Researcher: The target is a gluconate 2-dehydrogenase subunit 3 family protein from Pseudomonadota.

Target sequence: MSNEPLTALECSVLDRLADTLIPPARDAICASQAGVSGPLLVQAETYAPDLPGRLRAVVSEATGIEPAAALTALKLRDSAAYDAFCETIAAIYFLSPQVRATIGFAGREPKPARVEVSDLEDLLMPVLEAGFAPRAV

Starting antibody Fv: VH: QVQLQQPGAELVQPGTSVRLSCKASGYTSSIYFIHWVKQRPGQGLEWIGEIFFFFGVANYNEKFKTKATLTVDKSSSTAYMQLSSLTSEDSAVYYCTRWDNGITGFYYWGQGTLVTVSA VL: DIQMTQSPASLSASVGETVTITCRASGNIDKYLAWYQQKQGKSPQLLVYNADKLADGVPSRFSGSESGTQYSLKINSLQPEDFGSYYCQHLYLDYTTFGSGTKLELK

Co-folded model of the target and the binder:
Amino acid sequence: MSNEPLTALECSVLDRLADTLIPPARDAICASQAGVSGPLLVQAETYAPDLPGRLRAVVSEATGIEPAAALTALKLRDSAAYDAFCETIAAIYFLSPQVRATIGFAGREPKPARVEVSDLEDLLMPVLEAGFAPRAV
Amino acid sequence: QVQLQQPGAELVQPGTSVRLSCKASGYTSSIYFIHWVKQRPGQGLEWIGEIFFFFGVANYNEKFKTKATLTVDKSSSTAYMQLSSLTSEDSAVYYCTRWDNGITGFYYWGQGTLVTVSA
Amino acid sequence: DIQMTQSPASLSASVGETVTITCRASGNIDKYLAWYQQKQGKSPQLLVYNADKLADGVPSRFSGSESGTQYSLKINSLQPEDFGSYYCQHLYLDYTTFGSGTKLELK
């Protein structure tokens, strides 16, 4: 609700959710290692001051729940909110020039010309599959 | 499918400004950069800058920092470049372009806008 | 800043010939290099990315390679549609630089 920065507990939950979407892989760091709840979040807040409130809305619903289960439940309950959360995490992650260089040069192949909201999951899946993690969907 | 739409031509006077548009379609996500490239007649390609569509934050080639201003309008899926204090040196084709995810190059290109600065 | 020195500036060749265009980087750019073709009056088109990977739909007669800071685009058995301008590009982190271009003309 407010613009207040996320608490340490809220950042911990956010990291677990974000790392479910973007886990560690051979040539790509996970979301938490990139600083999605840390330096990149601080940077993102300068561009979008309402960002903490939007993230908190998802984090509060996921507190105490296994991250993949929480994300699956969000997608089923409110697919628009799920898509917005994935897009937001991806946007924060791609603020890092290091991440962009790593993802672009880690052997990703050209993508189809068609782009949809579900394509955010496809953008994230090669990182997941490089680490042999289950697909988030 | 992803497309970048640009107007074909602009005829403008020296000392004025012009705002060029680049409308993205076929994509519902804002997680991409729009890049701008200048090409004078018979000459090569020059990178002007980039803008991250989701946050609207831009980076510029130092050569163009005082010439170009990049903005976005997320609601219309449109990127803009304003060129200020136009001179004959600004007469060129201006392309918008973007990388595809996982490609280290500009995969999608607009058709370009020919700007003619006429005295 | 990385400078890209592209050569030759122009090249005349006949259909069926094999040509090579080069780009030298002023520093280490690893594999962060792309090649583009631009036909007269049209937008550039991506041919090669990551130094040696062909973009979708690009004929196998095109190939990219690297040796140290020198990068090459080779076109085997030129076809009529291959004449036009070619550019290399370095894209790394938050900046990019194009080579000066090579105009490939029919003899």

Modeller: Every structure here is computed, and every verdict on binding is a prediction from a modelled interface, not a measurement.

Researcher: Numbering each chain sequentially, what does heavy G26L + T28F + F33E do?

Modeller: The mutant is far less likely to bind, by the model. In the starting design, heavy Phe33 lies against target Arg100, heavy Gly26 grazes target Val115, and heavy Thr28 makes no stable contact. The mutant has no reliable pose, so neither added bulk nor the lost ring can be singled out.

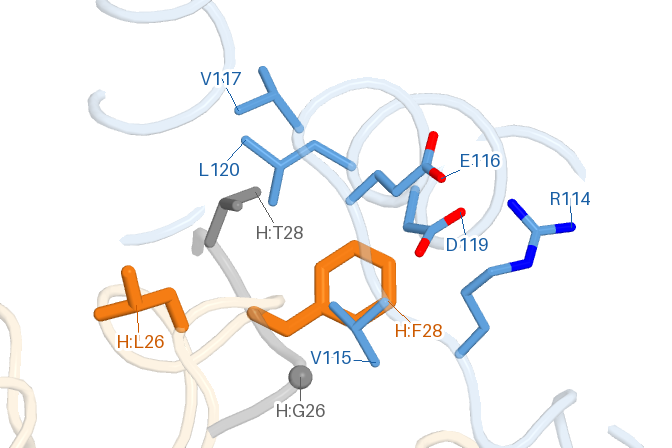
Heavy T28F and G26L overlaid on the earlier pose near target Val115 and Leu120, with old side chains gray, new ones orange and target residues blue. These views use one predicted model apiece and draw its polar contacts as dashes; the description keeps to bonds found in a majority of the models.

Researcher: And heavy F33N + I103V?

Modeller: The model rates this less likely to bind than the start. Heavy Asn33 loses the contact with target Arg100, while heavy Val103 only brushes target Gly104. An aromatic face suits arginine's flat, charged end, so losing it is a plausible cost, though the pose also moves.

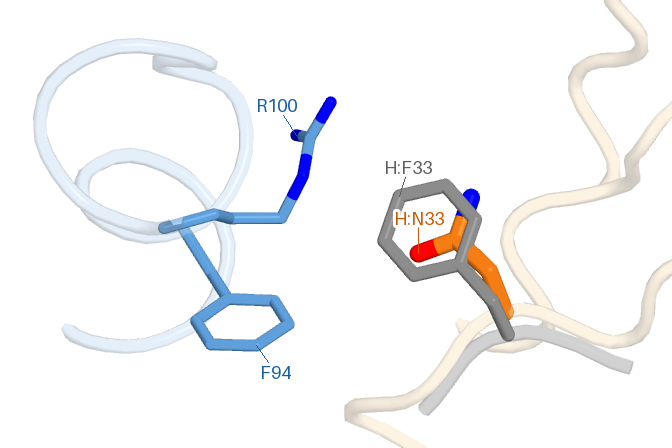
Heavy F33N with target Phe94 and Arg100.

Researcher: What about heavy S30M with light Y49F?

Modeller: Binding becomes far less likely in the prediction. Light Phe49 lacks the tyrosine's contact with target Pro110, and heavy Met30 loses the serine's faint touch on target Glu87. The binder shifts, bringing heavy Phe55 to target Leu51 but taking heavy Phe52 off target Phe94. That lost aromatic packing may matter.

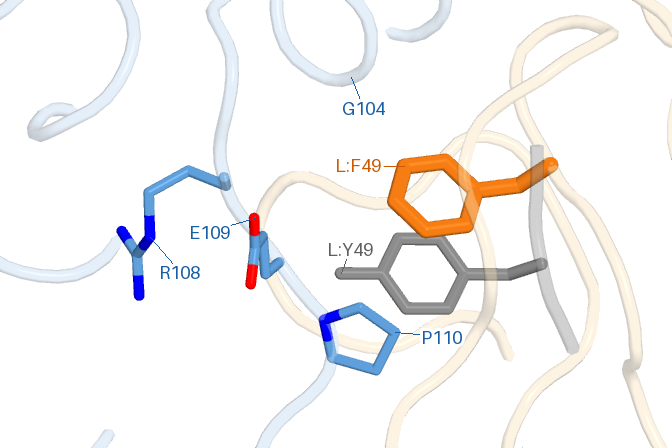
Light Y49F with target Gly104, Arg108, Glu109 and Pro110.

Researcher: How does heavy S30H with light D56E fare?

Modeller: It is about as likely to bind as the start, by the model. Heavy His30 skims target Glu87 just as serine does, and light position 56 has no lasting contact with either acid. Light Leu93 picks up target Ala101, without evident benefit.

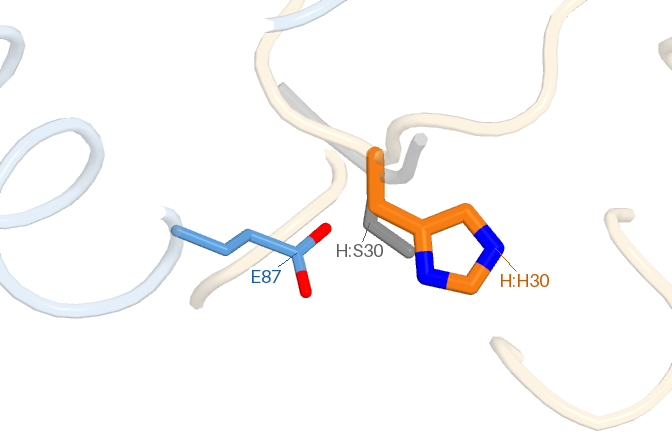
Heavy S30H beside target Glu87.

Researcher: Next is heavy Y27E with light Y32W.

Modeller: The predicted chance of binding is essentially unchanged. Heavy position 27 stays out of contact, and light Trp32 rests on target Phe105 as the tyrosine does, one aromatic replacing another. In the shifted pose, light Leu93 gains target Ala101 while heavy Thr104 leaves target Gly104.

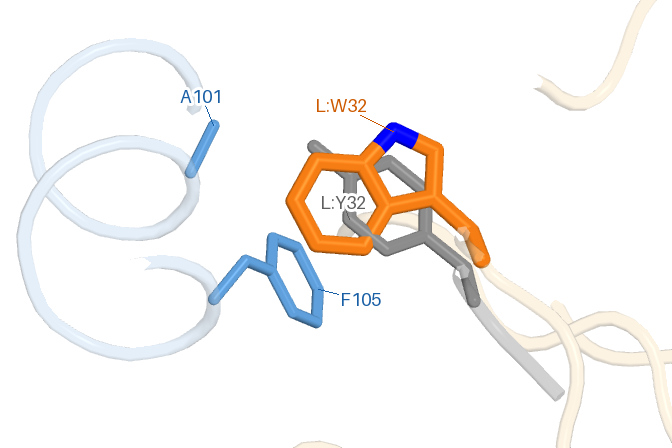
Light Y32W with target Ala101 and Phe105.

Researcher: What happens with heavy F55L + Y108F and light Y92H?

Modeller: The model finds this far less likely to bind, and cannot place it confidently. Heavy Phe55 normally nestles among target Ala44, Tyr47, Ala91, Ile92 and Leu95, a hydrophobic patch that leucine may fill poorly. However, heavy Tyr108 also meets target Ala113 and light Tyr92 grazes target Ala101, so the cause is not isolated.

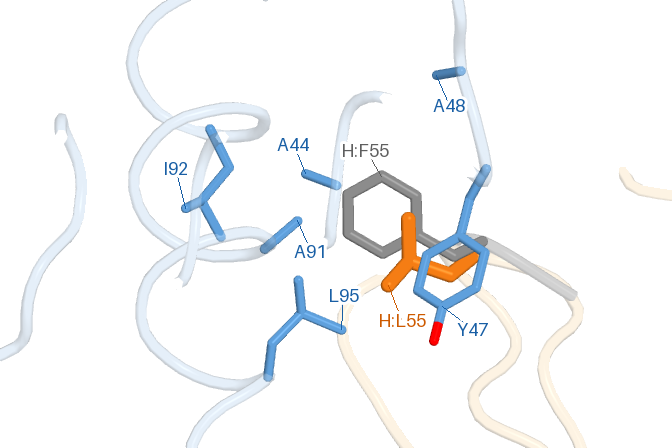
Heavy F55L overlaid on the earlier pose among target Ala44, Tyr47, Ala48, Ala91, Ile92 and Leu95.

Researcher: And heavy F52H with light N50L?

Modeller: This pair is far less likely to bind, by the model, and yields no dependable pose. In the start, heavy Phe52 covers target Ala91, Phe94 and Leu95, and light Asn50 sits against target Phe105. Histidine is smaller and more polar, probably a poor match for that greasy surface, though the light mutation may contribute.

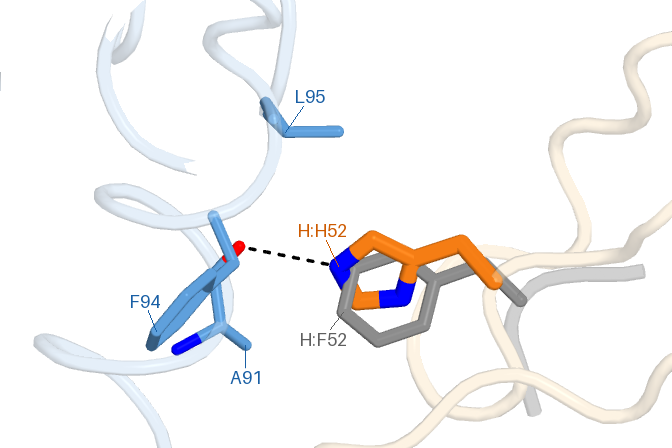
Heavy F52H with target Ala91, Phe94 and Leu95.

Researcher: What about heavy N101L + I103M, in CDR-H3?

Modeller: The mutant is more likely to bind, by the model, and becomes the current lead. Heavy Asn101 lies against target Leu123, whereas Leu101 meets target Phe94, giving that ring a nonpolar partner. Heavy Met103 only brushes target Gly104, and heavy Phe54 gains target Thr88. The leucine looks the likelier contributor, but it is not tested alone.

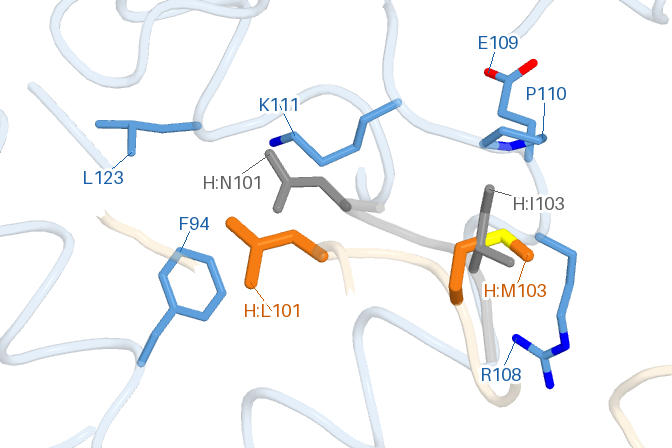
Heavy N101L and I103M with target Phe94, Pro110 and Leu123.

Researcher: On that background, what does heavy F54Y + G102L + T104Q do?

Modeller: Binding is predicted to be more likely again, making this the current lead. Heavy Tyr54 keeps the ring's packing on target Glu87 and Ala91 and adds a hydrogen bond to target Thr88. Heavy Gln104, longer than threonine, hydrogen-bonds to the backbone of target Arg100 and settles against target Gly104, which heavy Leu102 merely skims.

As the pose adjusts, heavy Leu101 gains target Ile103 and light Tyr92 closes on target Ala101, while heavy Ser30 loses a backbone hydrogen bond to target Glu87. Adding polar bonds while retaining packing may explain the gain.

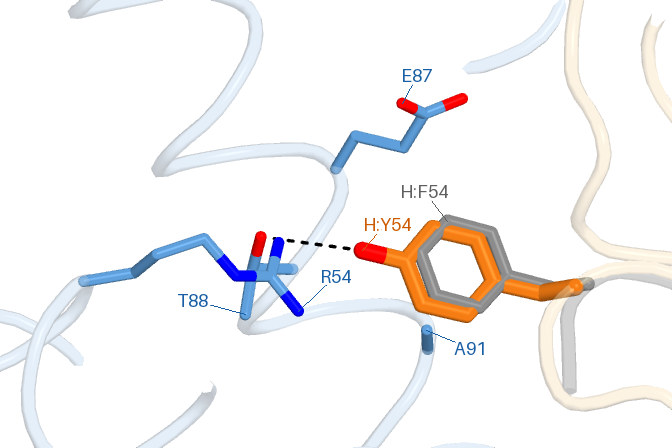
Heavy F54Y with target Arg54, Glu87, Thr88 and Ala91.

Researcher: Next is heavy Y27F with light N50D + D94N.

Modeller: The model makes it less likely to bind than the current lead. Light Asn94 gains packing on target Pro97 and a hydrogen bond to target Arg100, but light Asp50 loses target Phe105, an uninviting neighbour for a negative charge. Heavy position 27 remains uninvolved. The shift also breaks the hydrogen bond from heavy Gln104 and pulls heavy Leu101 off target Ile103, so the losses seem to dominate.

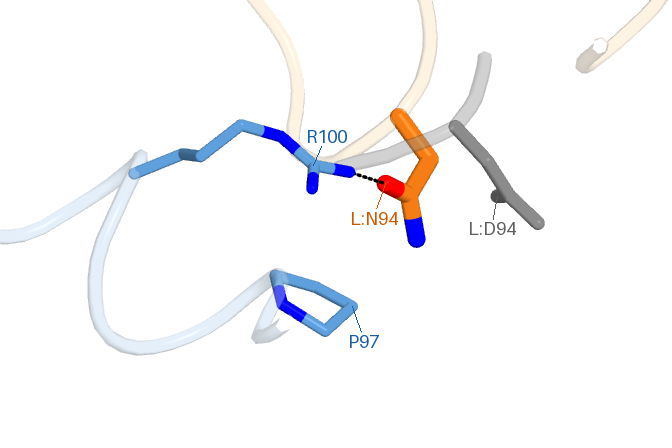
Light D94N with target Pro97 and Arg100.

Researcher: How about heavy V57A + W99D?

Modeller: By the model, binding is neither more nor less likely. Heavy Ala57 still reaches target Tyr47, so a methyl group appears sufficient there. Heavy Asp99 gives up tryptophan's packing on target Arg100 without forming a salt bridge, and heavy Gln104 loses its hold too. New contacts from light Leu93 to target Arg100 and Ala101 may compensate. The current lead stays.

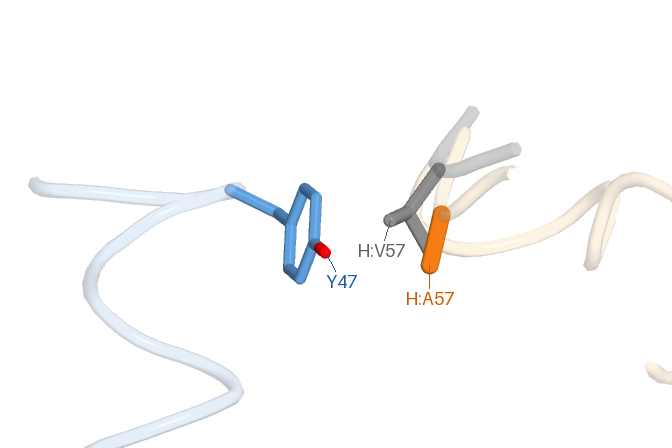
Heavy V57A beside target Tyr47.

Researcher: And heavy S29D + L102N?

Modeller: This mutant is less likely to bind, according to the model. Heavy position 29 moves from grazing target Glu87 to lying on target Leu120, and heavy position 102 from grazing target Gly104 to meeting target Arg108. Heavy Tyr54 and Ser30 gain hydrogen bonds, while heavy Leu101 loses target Ile103. A charge against leucine could be costly, but the contacts give no clear explanation.

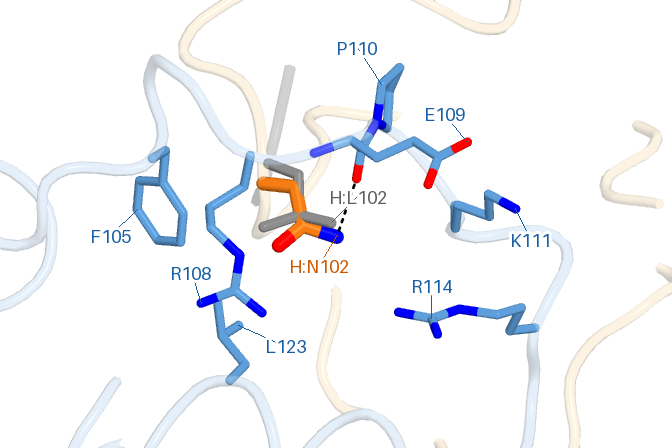
Heavy L102N with target Phe105, Arg108, Pro110 and Leu123.

Researcher: What does heavy Y27H + I31W do?

Modeller: It leaves the antibody far less likely to bind, by the model. Heavy His27 makes no stable contact. Heavy Trp31 keeps isoleucine's contacts with target Glu87, Ala90, Ala91 and Phe94 and adds target Leu120. The pose moves, perhaps to accommodate the bulky indole; touching more of the target need not mean fitting it better.

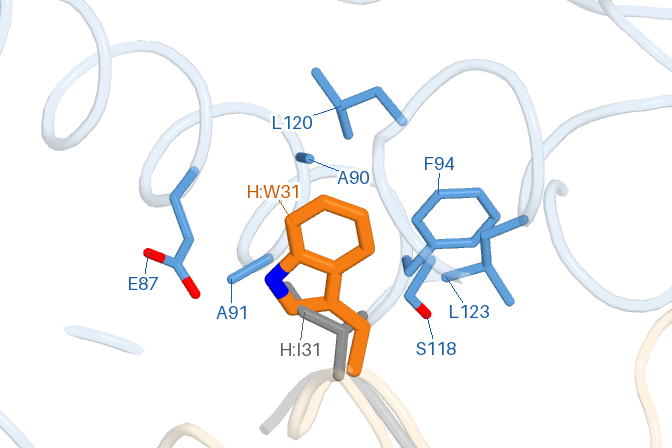
Heavy I31W with target Glu87, Ala90, Ala91, Phe94 and Leu120.

Researcher: What about heavy E50W + F52K with light Y32W + N50V?

Modeller: The prediction is that binding is far less likely, and no credible pose emerges. Lysine brings a charge where heavy Phe52 covers target Ala91, Phe94 and Leu95, and tryptophan removes the heavy Glu50 acid near target Arg100. Both light mutations alter contacts with target Phe105. Light Y32W is tolerated earlier, which points suspicion toward the other mutations.

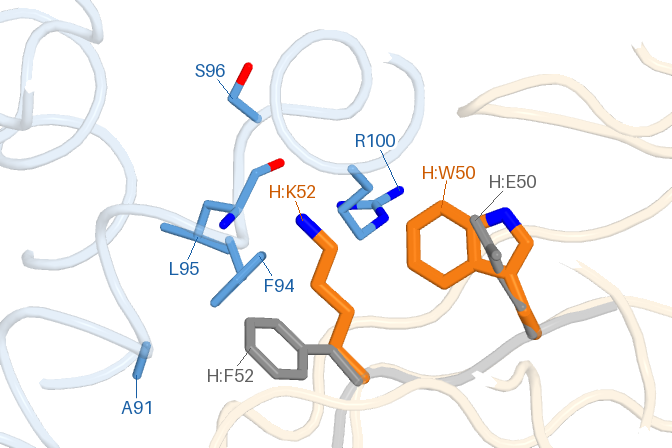
Heavy F52K and E50W overlaid on the earlier pose near target Ala91, Phe94, Leu95 and Arg100.

Researcher: And heavy F33E + L102I with light Y32K + N50Y?

Modeller: Against the current lead, the model judges it less likely to bind. Heavy Glu33 replaces ring packing with a salt bridge to target Arg100, and heavy Ile102 reaches target Pro110 and Leu123. Light Lys32 keeps target Phe105 but loses target Ala101, and light Tyr50 hardly meets target Phe105. Light Tyr92 and Leu93 also lose target Ala101 and Pro97, respectively. The gains apparently cannot offset that loosening.

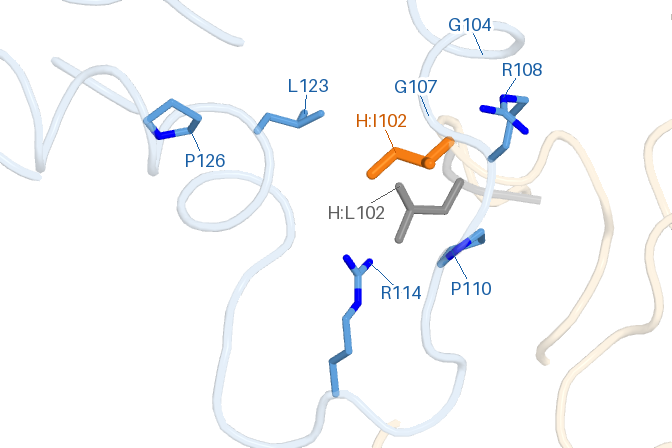
Heavy L102I with target Gly104, Arg108, Pro110 and Leu123.

Researcher: How does heavy I31V + V57A + A58V + D100N fare?

Modeller: It is more likely to bind, by the model, and takes over as the current lead. The smaller heavy Val31 keeps target Glu87, Ala91 and Phe94, trading target Ala90 for Leu124. Heavy Ala57 stays on target Tyr47, and heavy positions 58 and 100 have no stable contact before or after. The binder reseats, restoring the heavy Ser30 backbone hydrogen bond to target Glu87 and adding one from light Tyr32 to the backbone of target Ala101. Smaller side chains may allow a better fit, but no single mutation can take the credit.

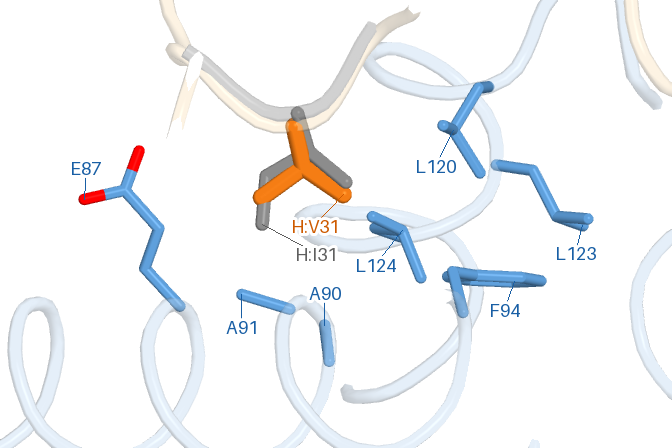
Heavy I31V with target Glu87, Ala90, Ala91, Phe94 and Leu124.

Researcher: What about heavy L101I with light D94F?

Modeller: The modelled likelihood of binding stays about level, so the current lead stands. Heavy Ile101 keeps target Phe94 and Arg100 and adds target Ile103 and Leu120. Light Phe94 loses aspartate's contact with target Pro97 and only grazes target Arg100, while heavy Phe55 slips off target Ala48. The changes seem to cancel.

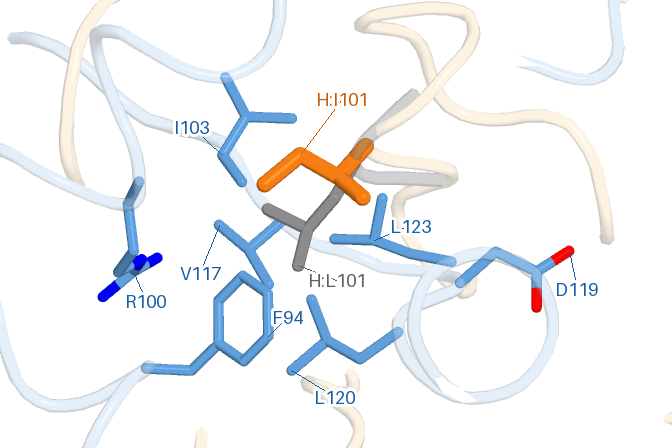
Heavy L101I, with the old binder overlaid on the new pose, near target Phe94, Arg100, Ile103 and Leu120.

Researcher: Which design is best overall?

Modeller: The one carrying heavy I31V + F54Y + V57A + A58V + D100N + N101L + G102L + I103M + T104Q, with the light chain unchanged. By the model, it is far more likely to bind than the start, and its interface is confidently predicted.

Final sequence: VH: QVQLQQPGAELVQPGTSVRLSCKASGYTSSVYFIHWVKQRPGQGLEWIGEIFFYFGAVNYNEKFKTKATLTVDKSSSTAYMQLSSLTSEDSAVYYCTRWNLLMQGFYYWGQGTLVTVSA VL: DIQMTQSPASLSASVGETVTITCRASGNIDKYLAWYQQKQGKSPQLLVYNADKLADGVPSRFSGSESGTQYSLKINSLQPEDFGSYYCQHLYLDYTTFGSGTKLELK

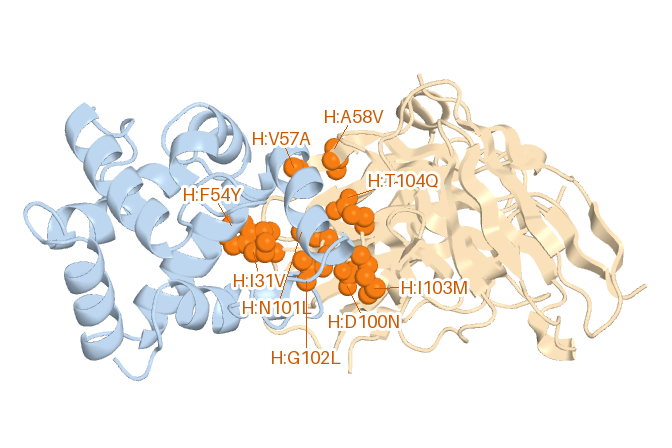
The whole final complex, with the target pale blue, the binder pale orange and side chains that differ from the start as orange spheres.

Researcher: So what does this target want from a binder?

Modeller: The predictions favor a hydrophobic centre with polar bonds around it. Heavy Phe52 and Phe55 cover the helical surface around target Tyr47, Ala91, Phe94 and Leu95. Compact heavy Val31 and leucine or isoleucine at heavy 101 add packing on target Phe94, and alanine suffices at heavy 57.

At the edge, heavy Ser29 and Ser30 hydrogen-bond to target Glu87, and heavy Tyr54 to target Thr88. Target Arg100 takes packing from heavy Phe33 and Trp99, though the tryptophan appears replaceable, plus a salt bridge from heavy Glu50 and a backbone hydrogen bond from heavy Gln104. An aromatic at light 32 suits target Phe105, and light Asn50 hydrogen-bonds to the backbone of target Gly104.

The predictions disfavor mutants with polar residues at heavy 33 or 52, leucine at heavy 55, tryptophan at heavy 31, or a replacement for light Asn50. Each of these comes with other mutations, so the warnings are inferences. Overall, the model favors new polar bonds that leave the surrounding packing in place.